# Design review of an antibody Fv against a RelE/ParE family toxin

## The starting design

The target was the RelE/ParE family toxin component of a toxin-antitoxin system from Xanthomonadaceae, and the binder was an antibody Fv. All structures and binding changes described here were computed, not measured.

Target sequence: MKPAHWRPLARSDAEEAAAWYGEQGGPALELAFADALESATKTIARHPAIGSSRHAALLKLQDMRFWPLKGFPYLIFYVERETHVDLWRVLHAQRDIPAWMQESM

Starting design: VH: QITLKESGPTLVKPTQTLTLTCTFSGFSLSTSGVVLSWIRQPPGKALEWLASILHNGTTYYNPSLKSRLTVTKDTSKNQVVLTMTNMDPVDTATYYCAREEDTSYGYWGQGTLVTVSS VL: DIQMTQSPSSLSTSVGDRVTITCRASQDIKDDVAWYQQKPGKAPKLLIYDAKKLQSGVASRFSGSGSGTDFTFTISSLQPEDVATYFCQQTYDTASTFGQGTKLEIK

Predicted complex (target, then binder):
């Protein structure tokens, strides 16, 4: 396993999404989102190669993978490093590819 | 309904190579997030994880045994195959295949007892 | 690798009694523990995951608690069908390890 390291923007993404679900469906829905996020993060840490890399060529990020949150339309974008996994973003599946990702490619 | 079943020889001589097949149904190994593992249990002892294979074919091996283990898949047959070389009487155990469900093993085969004896 | 030390190794008690089994991890594994029931000649059955979450279809008399290195599995009121061996698993590392088990019997 490789422990997950939350980059600042990924943490902000997750907090904003959780807050939104809390506003829409109350504390129970917010907790369900947090649980789905925790489960997905554990899976990535145990099996860093599990995520899809189908967007890697499009994003010019050869090492970038993504993994879905179960029951929510969100993806975790991450990169496997030698000793850990970097969590880069937590984005809605229908969200356009962010400009920062295109520029950093 | 998800099912898994182990098959292969029940008696193996020391130094021989063991080949076990896990045949499963109710899911495809190519399904995103599927992880299958081989786990063994010597009689009266703790379970020991041997190897895992991911839906994309990536494999992980128990470091203490990795030189002896190979796991392969045949997606068209819904099969995963464990090969373990240079068997020894201490390798006598029930061998299970199991599917990981949210980081834990929610689905198990019935297991197959493999005895290593001259 | 991460060692899971389970106690007691066996336990004999009465129907209706509260049963407590413990596991200690050799390092901080957060809440990454699963608990299994295994009856003779059968495959293990998952009861608890992530230290305290009940697997679907599992009776509510089973529960788990703990975090870090010390974990507890509890049967609130022992039933005759609960005679089995119980063991923990750390799910923190890809190289999972298991406790040696607790054989539970009824007096």
């Amino acid at each position: 396993m490789k422990p997950a390291h939350w980059r600042p923007l990924a943490r902000s993404d997750a907090e904003e999404a959780a807050a939104w679900y809390g506003e829409q469906g109350g504390p129970a829905l917010e907790l369900a989102f947090a649980d789905a996020l925790e489960s997905a993060t554990k899976t990535i840490a145990r099996h860093p190669a599990i995520g899809s890399s189908r967007h890697a060529a499009l994003l010019k990020l050869q090492d970038m993978r993504f993994w879905p949150l179960k029951g929510f339309p969100y993806l975790i974008f991450y990169v496997e490093r030698e000793t850990h996994v970097d969590l880069w973003r937590v984005l809605h599946a229908q969200r356009d590819i962010p400009a920062w990702m295109q520029e950093s490619m | 309904q998800i099912t898994l079943k182990e098959s292969g020889p029940t008696l193996v001589k020391p130094t021989q190579t063991l080949t076990l097949t896990c045949t499963f149904s109710g899911f495809s190994l190519s399904t995103s997030g599927v992880v299958l593992s081989w786990i063994r249990q010597p009689p009266g002892k703790a379970l020991e994880w041997l190897a895992s294979i991911l839906h994309n074919g990536t494999t992980y091996y128990n470091p203490s045994l990795k030189s002896r283990l190979t796991v392969t898949k045949d997606t068209s047959k819904n099969q995963v195959v464990l090969t373990m070389t240079n068997m020894d009487p201490v390798d006598t155990a029930t061998y299970y295949c199991a599917r990981e469900e949210d980081t834990s093993y929610g689905y198990w085969g019935q297991g197959t007892l493999v005895t290593v004896s001259s | 690798d991460i060692q899971m030390t389970q106690s007691p190794s066996s336990l004999s008690t009465s129907v209706g009694d509260r049963v407590t089994i413990t596991c200690r991890a050799s390092q901080d594994i957060k809440d990454d523990v699963a608990w299994y029931q295994q009856k003779p000649g059968k495959a293990p059955k998952l009861l608890i995951y992530d230290a305290k979450k009940l697997q679907s279809g599992v009776a509510s008399r089973f529960s788990g608690s703990g975090s870090g290195t010390d974990f507890t599995f509890t049967i609130s009121s022992l039933q005759p069908e609960d005679v089995a061996t119980y063991f923990c698993q750390q799910t923190y590392d890809t190289a999972s390890t298991f406790g040696q088990g607790t054989k539970l019997e009824i007096k």

Numbering runs sequentially along each chain. Binder residues are marked heavy or light, and all others belong to the target.

The Fv sat across the target helix carrying K42 and R46 and the loop that follows it. Light D31, D32 and D50 formed salt bridges with target K42, although light D31 also lay near the like-charged target E38. Heavy E100 paired with target R46 and hydrogen-bonded to target H47, while heavy D102 paired with target K70. CDR-H2 covered target H47, A49 and I50, and CDR-L3 reached target M1 and R46.

## The heavy chain along the H47 to S52 loop

Step 1, heavy L54→D, left predicted binding about level with the starting design. The leucine had rested against target H47, A49 and I50, whereas aspartate only grazed the latter two. The contacts did not explain why losing this packing cost so little. Leucine stayed.

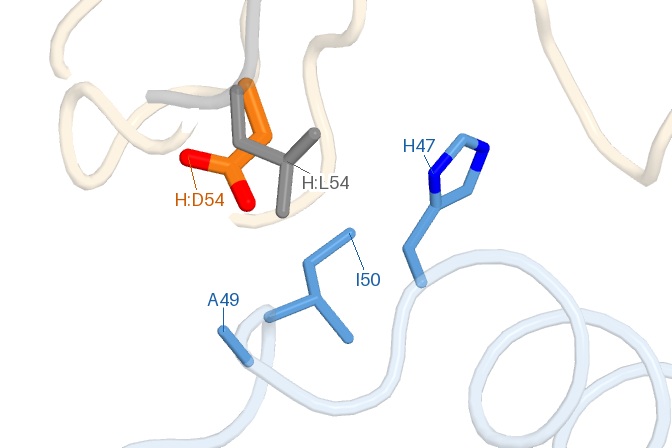
Heavy L54→D beside target H47, A49 and I50, with the old side chain gray, the new one orange and target residues blue. Here and below, any dashes link polar atoms that lie close in one sampled model; the text counts only contacts that most of the models share.

With heavy H55→W in step 2, the binder was predicted to bind more tightly. Tryptophan kept the histidine's packing against target I50 and its hydrogen bond to that residue's backbone, and also reached target S52. The larger ring probably covered more of the loop. Although light D93 lost its packing against target M1, this became the running best.

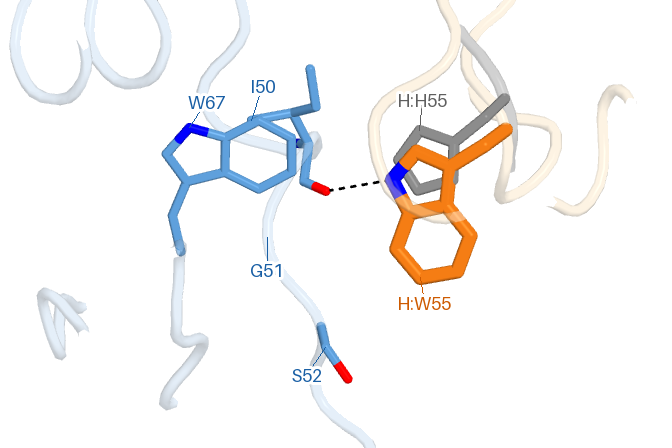
Heavy H55→W with target I50, G51, S52 and W67.

The step 3 variant, heavy V35→S, was modelled as affinity-lowering. Valine had only brushed target H47 and I50 in the running best, but serine made no lasting contact, and light D32 lost its packing against target K42. A small nonpolar group may fill this space better than a hydroxyl. Valine was retained.

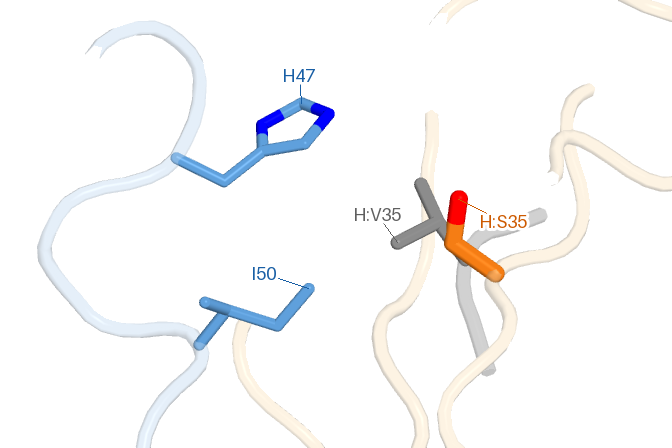
Heavy V35→S near target H47 and I50.

Under heavy S32→F in step 4, predicted affinity went up. Serine had scarcely reached target W67, while phenylalanine lay against target G51, S52, W67 and P68, probably burying a largely nonpolar patch that had gone unused. Light D93 also regained its packing against target M1. The swap joined heavy W55 in the running best.

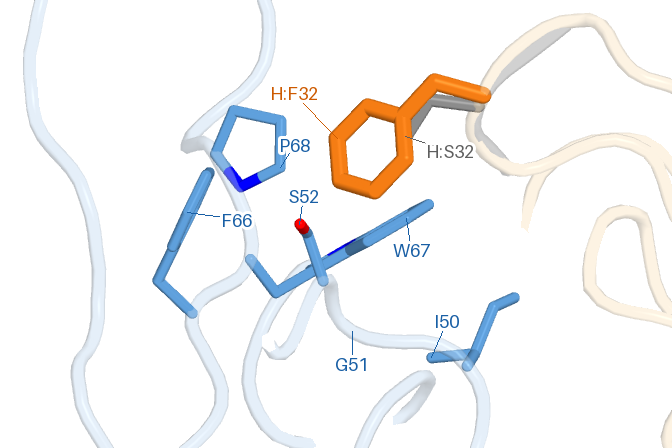
Heavy S32→F with target G51, S52, W67, P68 and their neighbours.

## Both chains around M1, R46 and H47

Step 5, light Y92→F/T94→F, was predicted to bind far more weakly than the running best. Light F92 still lay against target M1, but light F94 lost the threonine's hydrogen bonds to the backbones of target M1 and R46. Heavy L54 and Y60 stopped packing against target H47, and heavy Y60 lost a hydrogen bond to the target A49 backbone, though light S96 gained one to target R46. Removing the threonine hydroxyl was a plausible cause, but neither swap was tested alone. Both were dropped.

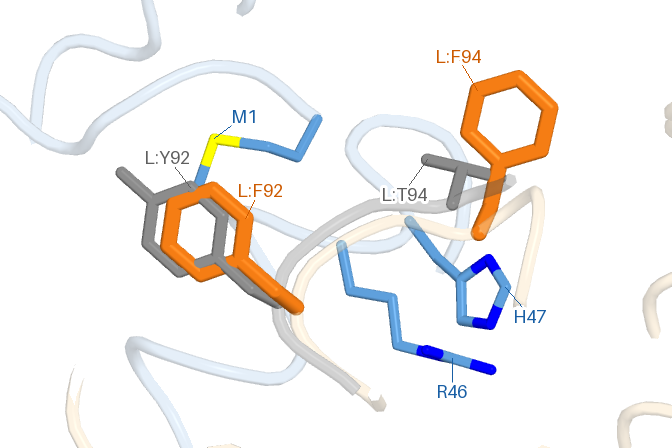
Light Y92→F/T94→F with target M1, R46 and H47.

The light V33→L swap in step 6 left computed affinity essentially unchanged. Neither side chain made sustained contact with the target, and light D93's packing against target M1 disappeared without evident cost. The running best stayed as it was.

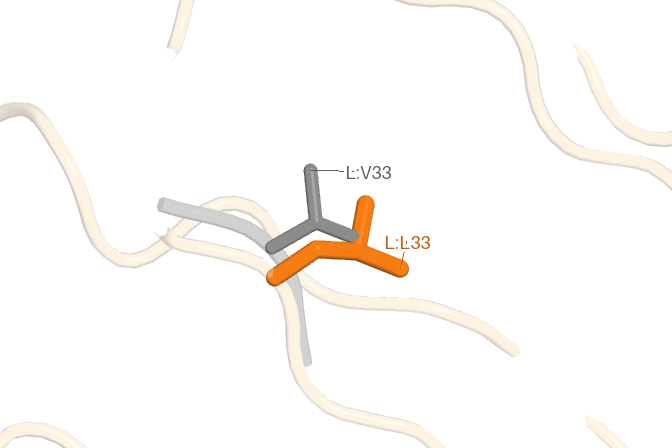
Light V33→L, with no target residue close enough to be drawn.

Step 7, heavy V35→W/T103→V, brought predicted binding down from the running best. Tryptophan extended the valine's contact with target H47 to target T43 and I50. However, heavy V103 only skimmed target R46, where threonine had packed, and the light D93 backbone lost its hydrogen bond to that arginine. A looser hold on R46 may have outweighed the added packing, though either swap could have been responsible. Neither was kept.

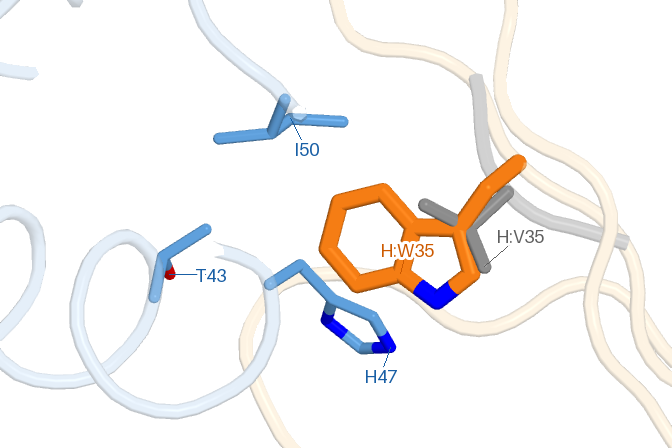
Heavy V35→W with target T43, H47 and I50.

With light S96→Y in step 8, the modelled binder held the target far less tightly. Tyrosine pressed against target R46, which serine had only just reached, but heavy V35 and L54 lost their packing against target H47, and heavy Y60 lost its hydrogen bond to the target A49 backbone. The ring may have wedged the target loop away from the heavy chain. Serine stayed.

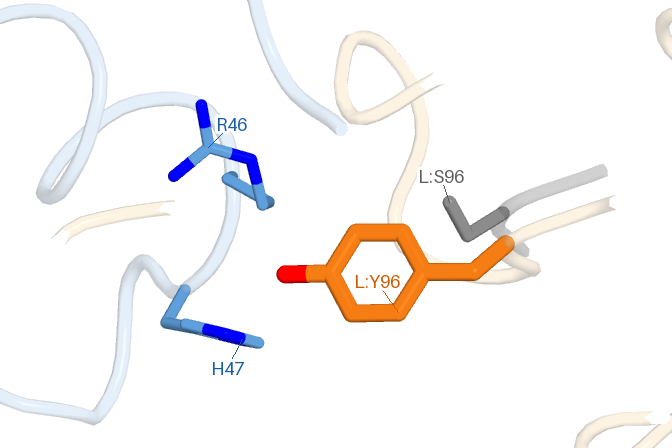
Light S96→Y with target R46 and H47.

The step 9 variant, light T91→S, was predicted to preserve affinity. This position hydrogen-bonded to target R46 through its own backbone, and the bond survived removal of the methyl group. Light S96 gained a hydrogen bond to the same arginine without clear benefit, and the swap was not carried forward.

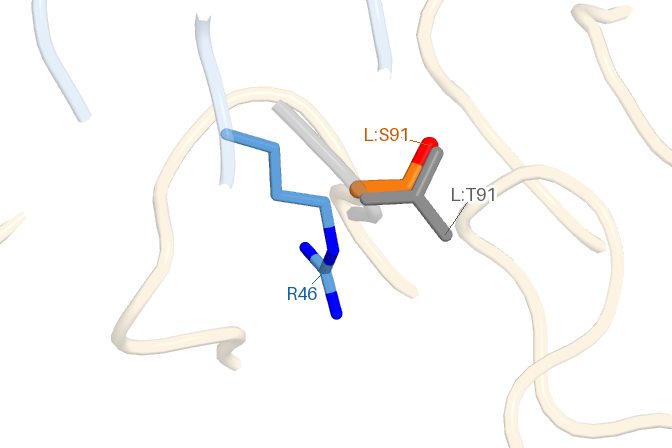
Light T91→S beside target R46.

Under light D93→G in step 10, computed affinity held steady. Glycine gave up the aspartate's packing and hydrogen bond with target M1 but kept the bond from its own backbone to target R46. Heavy V35 also lost its packing against target H47. This position's contacts with M1 therefore seemed dispensable, though aspartate remained in the running best.

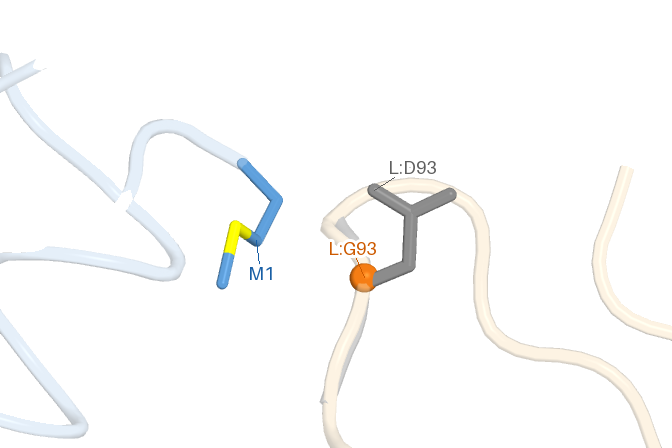
Light D93→G beside target M1.

Step 11, light T91→Y, came out weaker than the running best in predicted binding and was discarded. The backbone hydrogen bonds from light positions 91 and 93 to target R46 both vanished, as did heavy V35's packing against target H47. Since serine had been tolerated, the ring's bulk probably disturbed how CDR-L3 met the arginine.

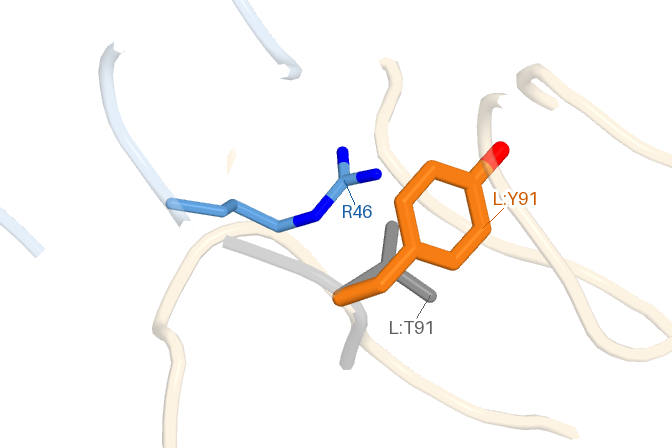
Light T91→Y beside target R46.

## The heavy chain from R46 across to W67 and P68

The heavy W55→N swap in step 12 severely compromised predicted affinity. Asparagine kept only a glancing contact with target I50, losing the hydrogen bond to its backbone and the packing against target I50 and S52. Histidine and tryptophan had both made that bond, suggesting that the site suited a ring able to donate a hydrogen bond while covering the loop. Tryptophan stayed.

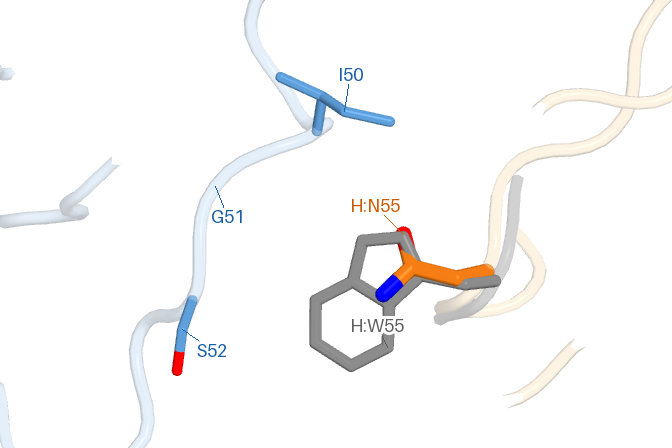
Heavy W55→N with target I50, G51 and S52.

Step 13, heavy F32→L/T103→I, lowered predicted binding relative to the running best. Leucine still met target S52, W67 and P68 but lost G51, while isoleucine added target K42 and T43 to the threonine's contact with R46. Heavy E100 gained packing against target H47, but heavy Y60 lost its hold on target H47 and A49, and light D93 its packing against target M1. These mixed changes did not single out either swap, and both were dropped.

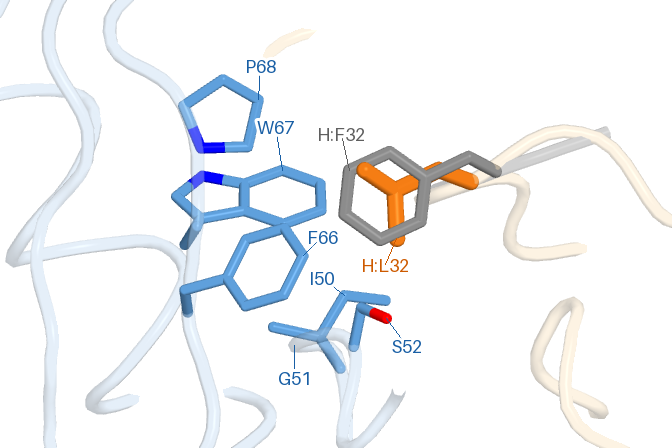
Heavy F32→L with target G51, S52, W67, P68 and their neighbours.

With heavy Y60→E/Y105→F in step 14, the binder was expected to bind more tightly. Glutamate kept the tyrosine's packing against target H47 and traded a hydrogen bond to the target A49 backbone for one to H47. Heavy position 105 only grazed target R46 before and after. Heavy E100 gained packing against target H47 and light S96 a hydrogen bond to target R46, while heavy F32 lost target G51. A carboxylate is a good partner for histidine and may explain the gain, but the swaps were not separated. Both entered the running best.

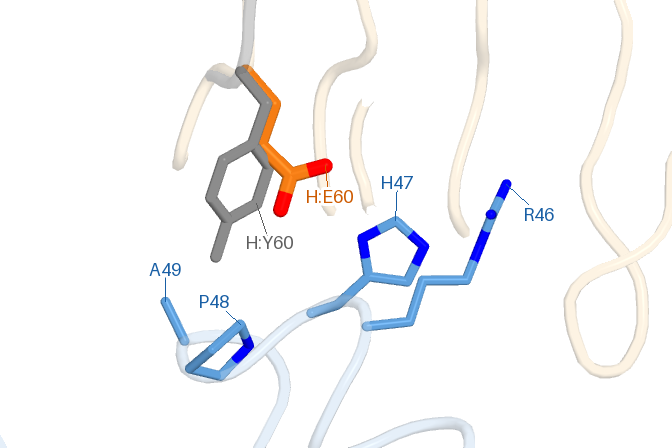
Heavy Y60→E with target R46, H47, P48 and A49.

The step 15 variant, heavy F32→M, was modelled as affinity-preserving. Methionine matched the phenylalanine's contacts with target S52, W67 and P68 and added target F66, suggesting that nonpolar reach mattered more than aromaticity. Phenylalanine was retained.

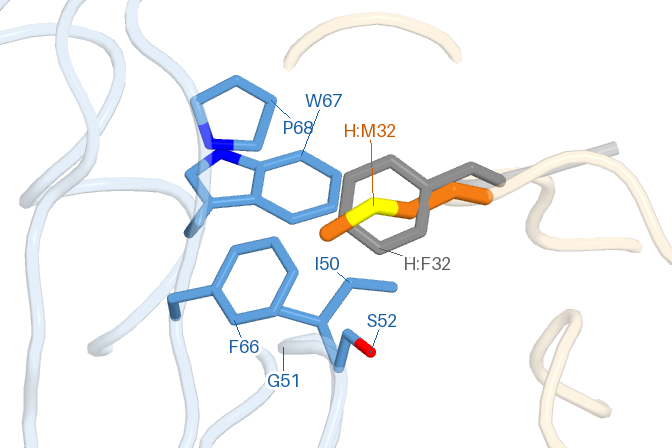
Heavy F32→M with target S52, F66, W67, P68 and their neighbours.

Under heavy L54→I in step 16, predicted affinity stayed about the same. Isoleucine kept contact with target I50 and exchanged target A49 for H47, while heavy F32 regained target G51. As with aspartate earlier, the position seemed tolerant, and leucine stayed.

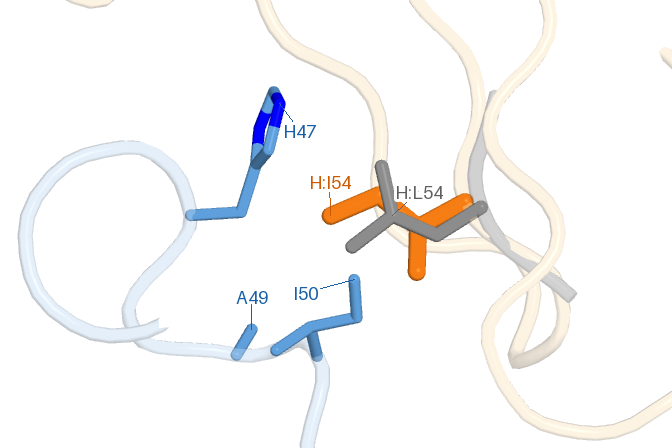
Heavy L54→I with target H47, A49 and I50.

## The whole interface

The best design came from step 14 and carried heavy S32→F/H55→W/Y60→E/Y105→F with an unchanged light chain. It was predicted to bind far better than the start, and its interface was modelled with confidence.

Final design: VH: QITLKESGPTLVKPTQTLTLTCTFSGFSLSTFGVVLSWIRQPPGKALEWLASILWNGTTEYNPSLKSRLTVTKDTSKNQVVLTMTNMDPVDTATYYCAREEDTSFGYWGQGTLVTVSS VL: DIQMTQSPSSLSTSVGDRVTITCRASQDIKDDVAWYQQKPGKAPKLLIYDAKKLQSGVASRFSGSGSGTDFTFTISSLQPEDVATYFCQQTYDTASTFGQGTKLEIK

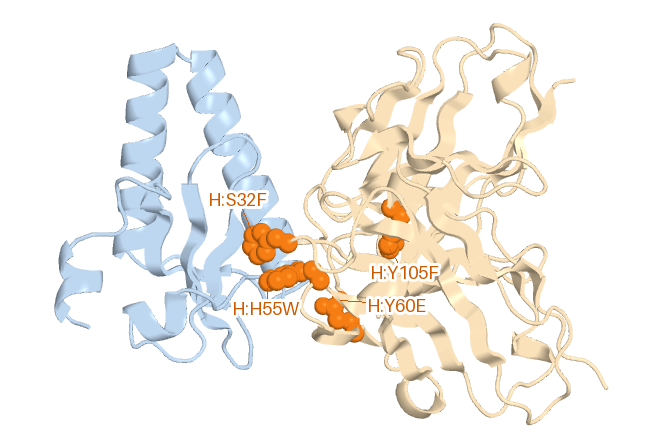
The final complex, with the target pale blue, the binder pale orange and the side chains that differ from the start as orange spheres.

The predictions favored a large nonpolar side chain, phenylalanine or methionine, at heavy 32 against target S52, W67 and P68, and tryptophan at heavy 55 to cover target I50 and bond to its backbone. Near target H47 they favored valine at heavy 35 and glutamate at heavy 60, the latter tested only alongside heavy F105. Heavy E100 and D102 and light D31, D32 and D50 supplied salt bridges to target R46, K70 and K42, although no step tested their value.

Around target R46, the predictions favored small residues at light 91 and 96 and intact CDR-L3 hydrogen bonds. They disfavored tyrosine at either position, the paired phenylalanines at light 92 and 94, serine at heavy 35, asparagine at heavy 55, and both combinations that replaced heavy T103. Heavy 54 and light 33 and 93 accepted the swaps tried, with no clear predicted gain.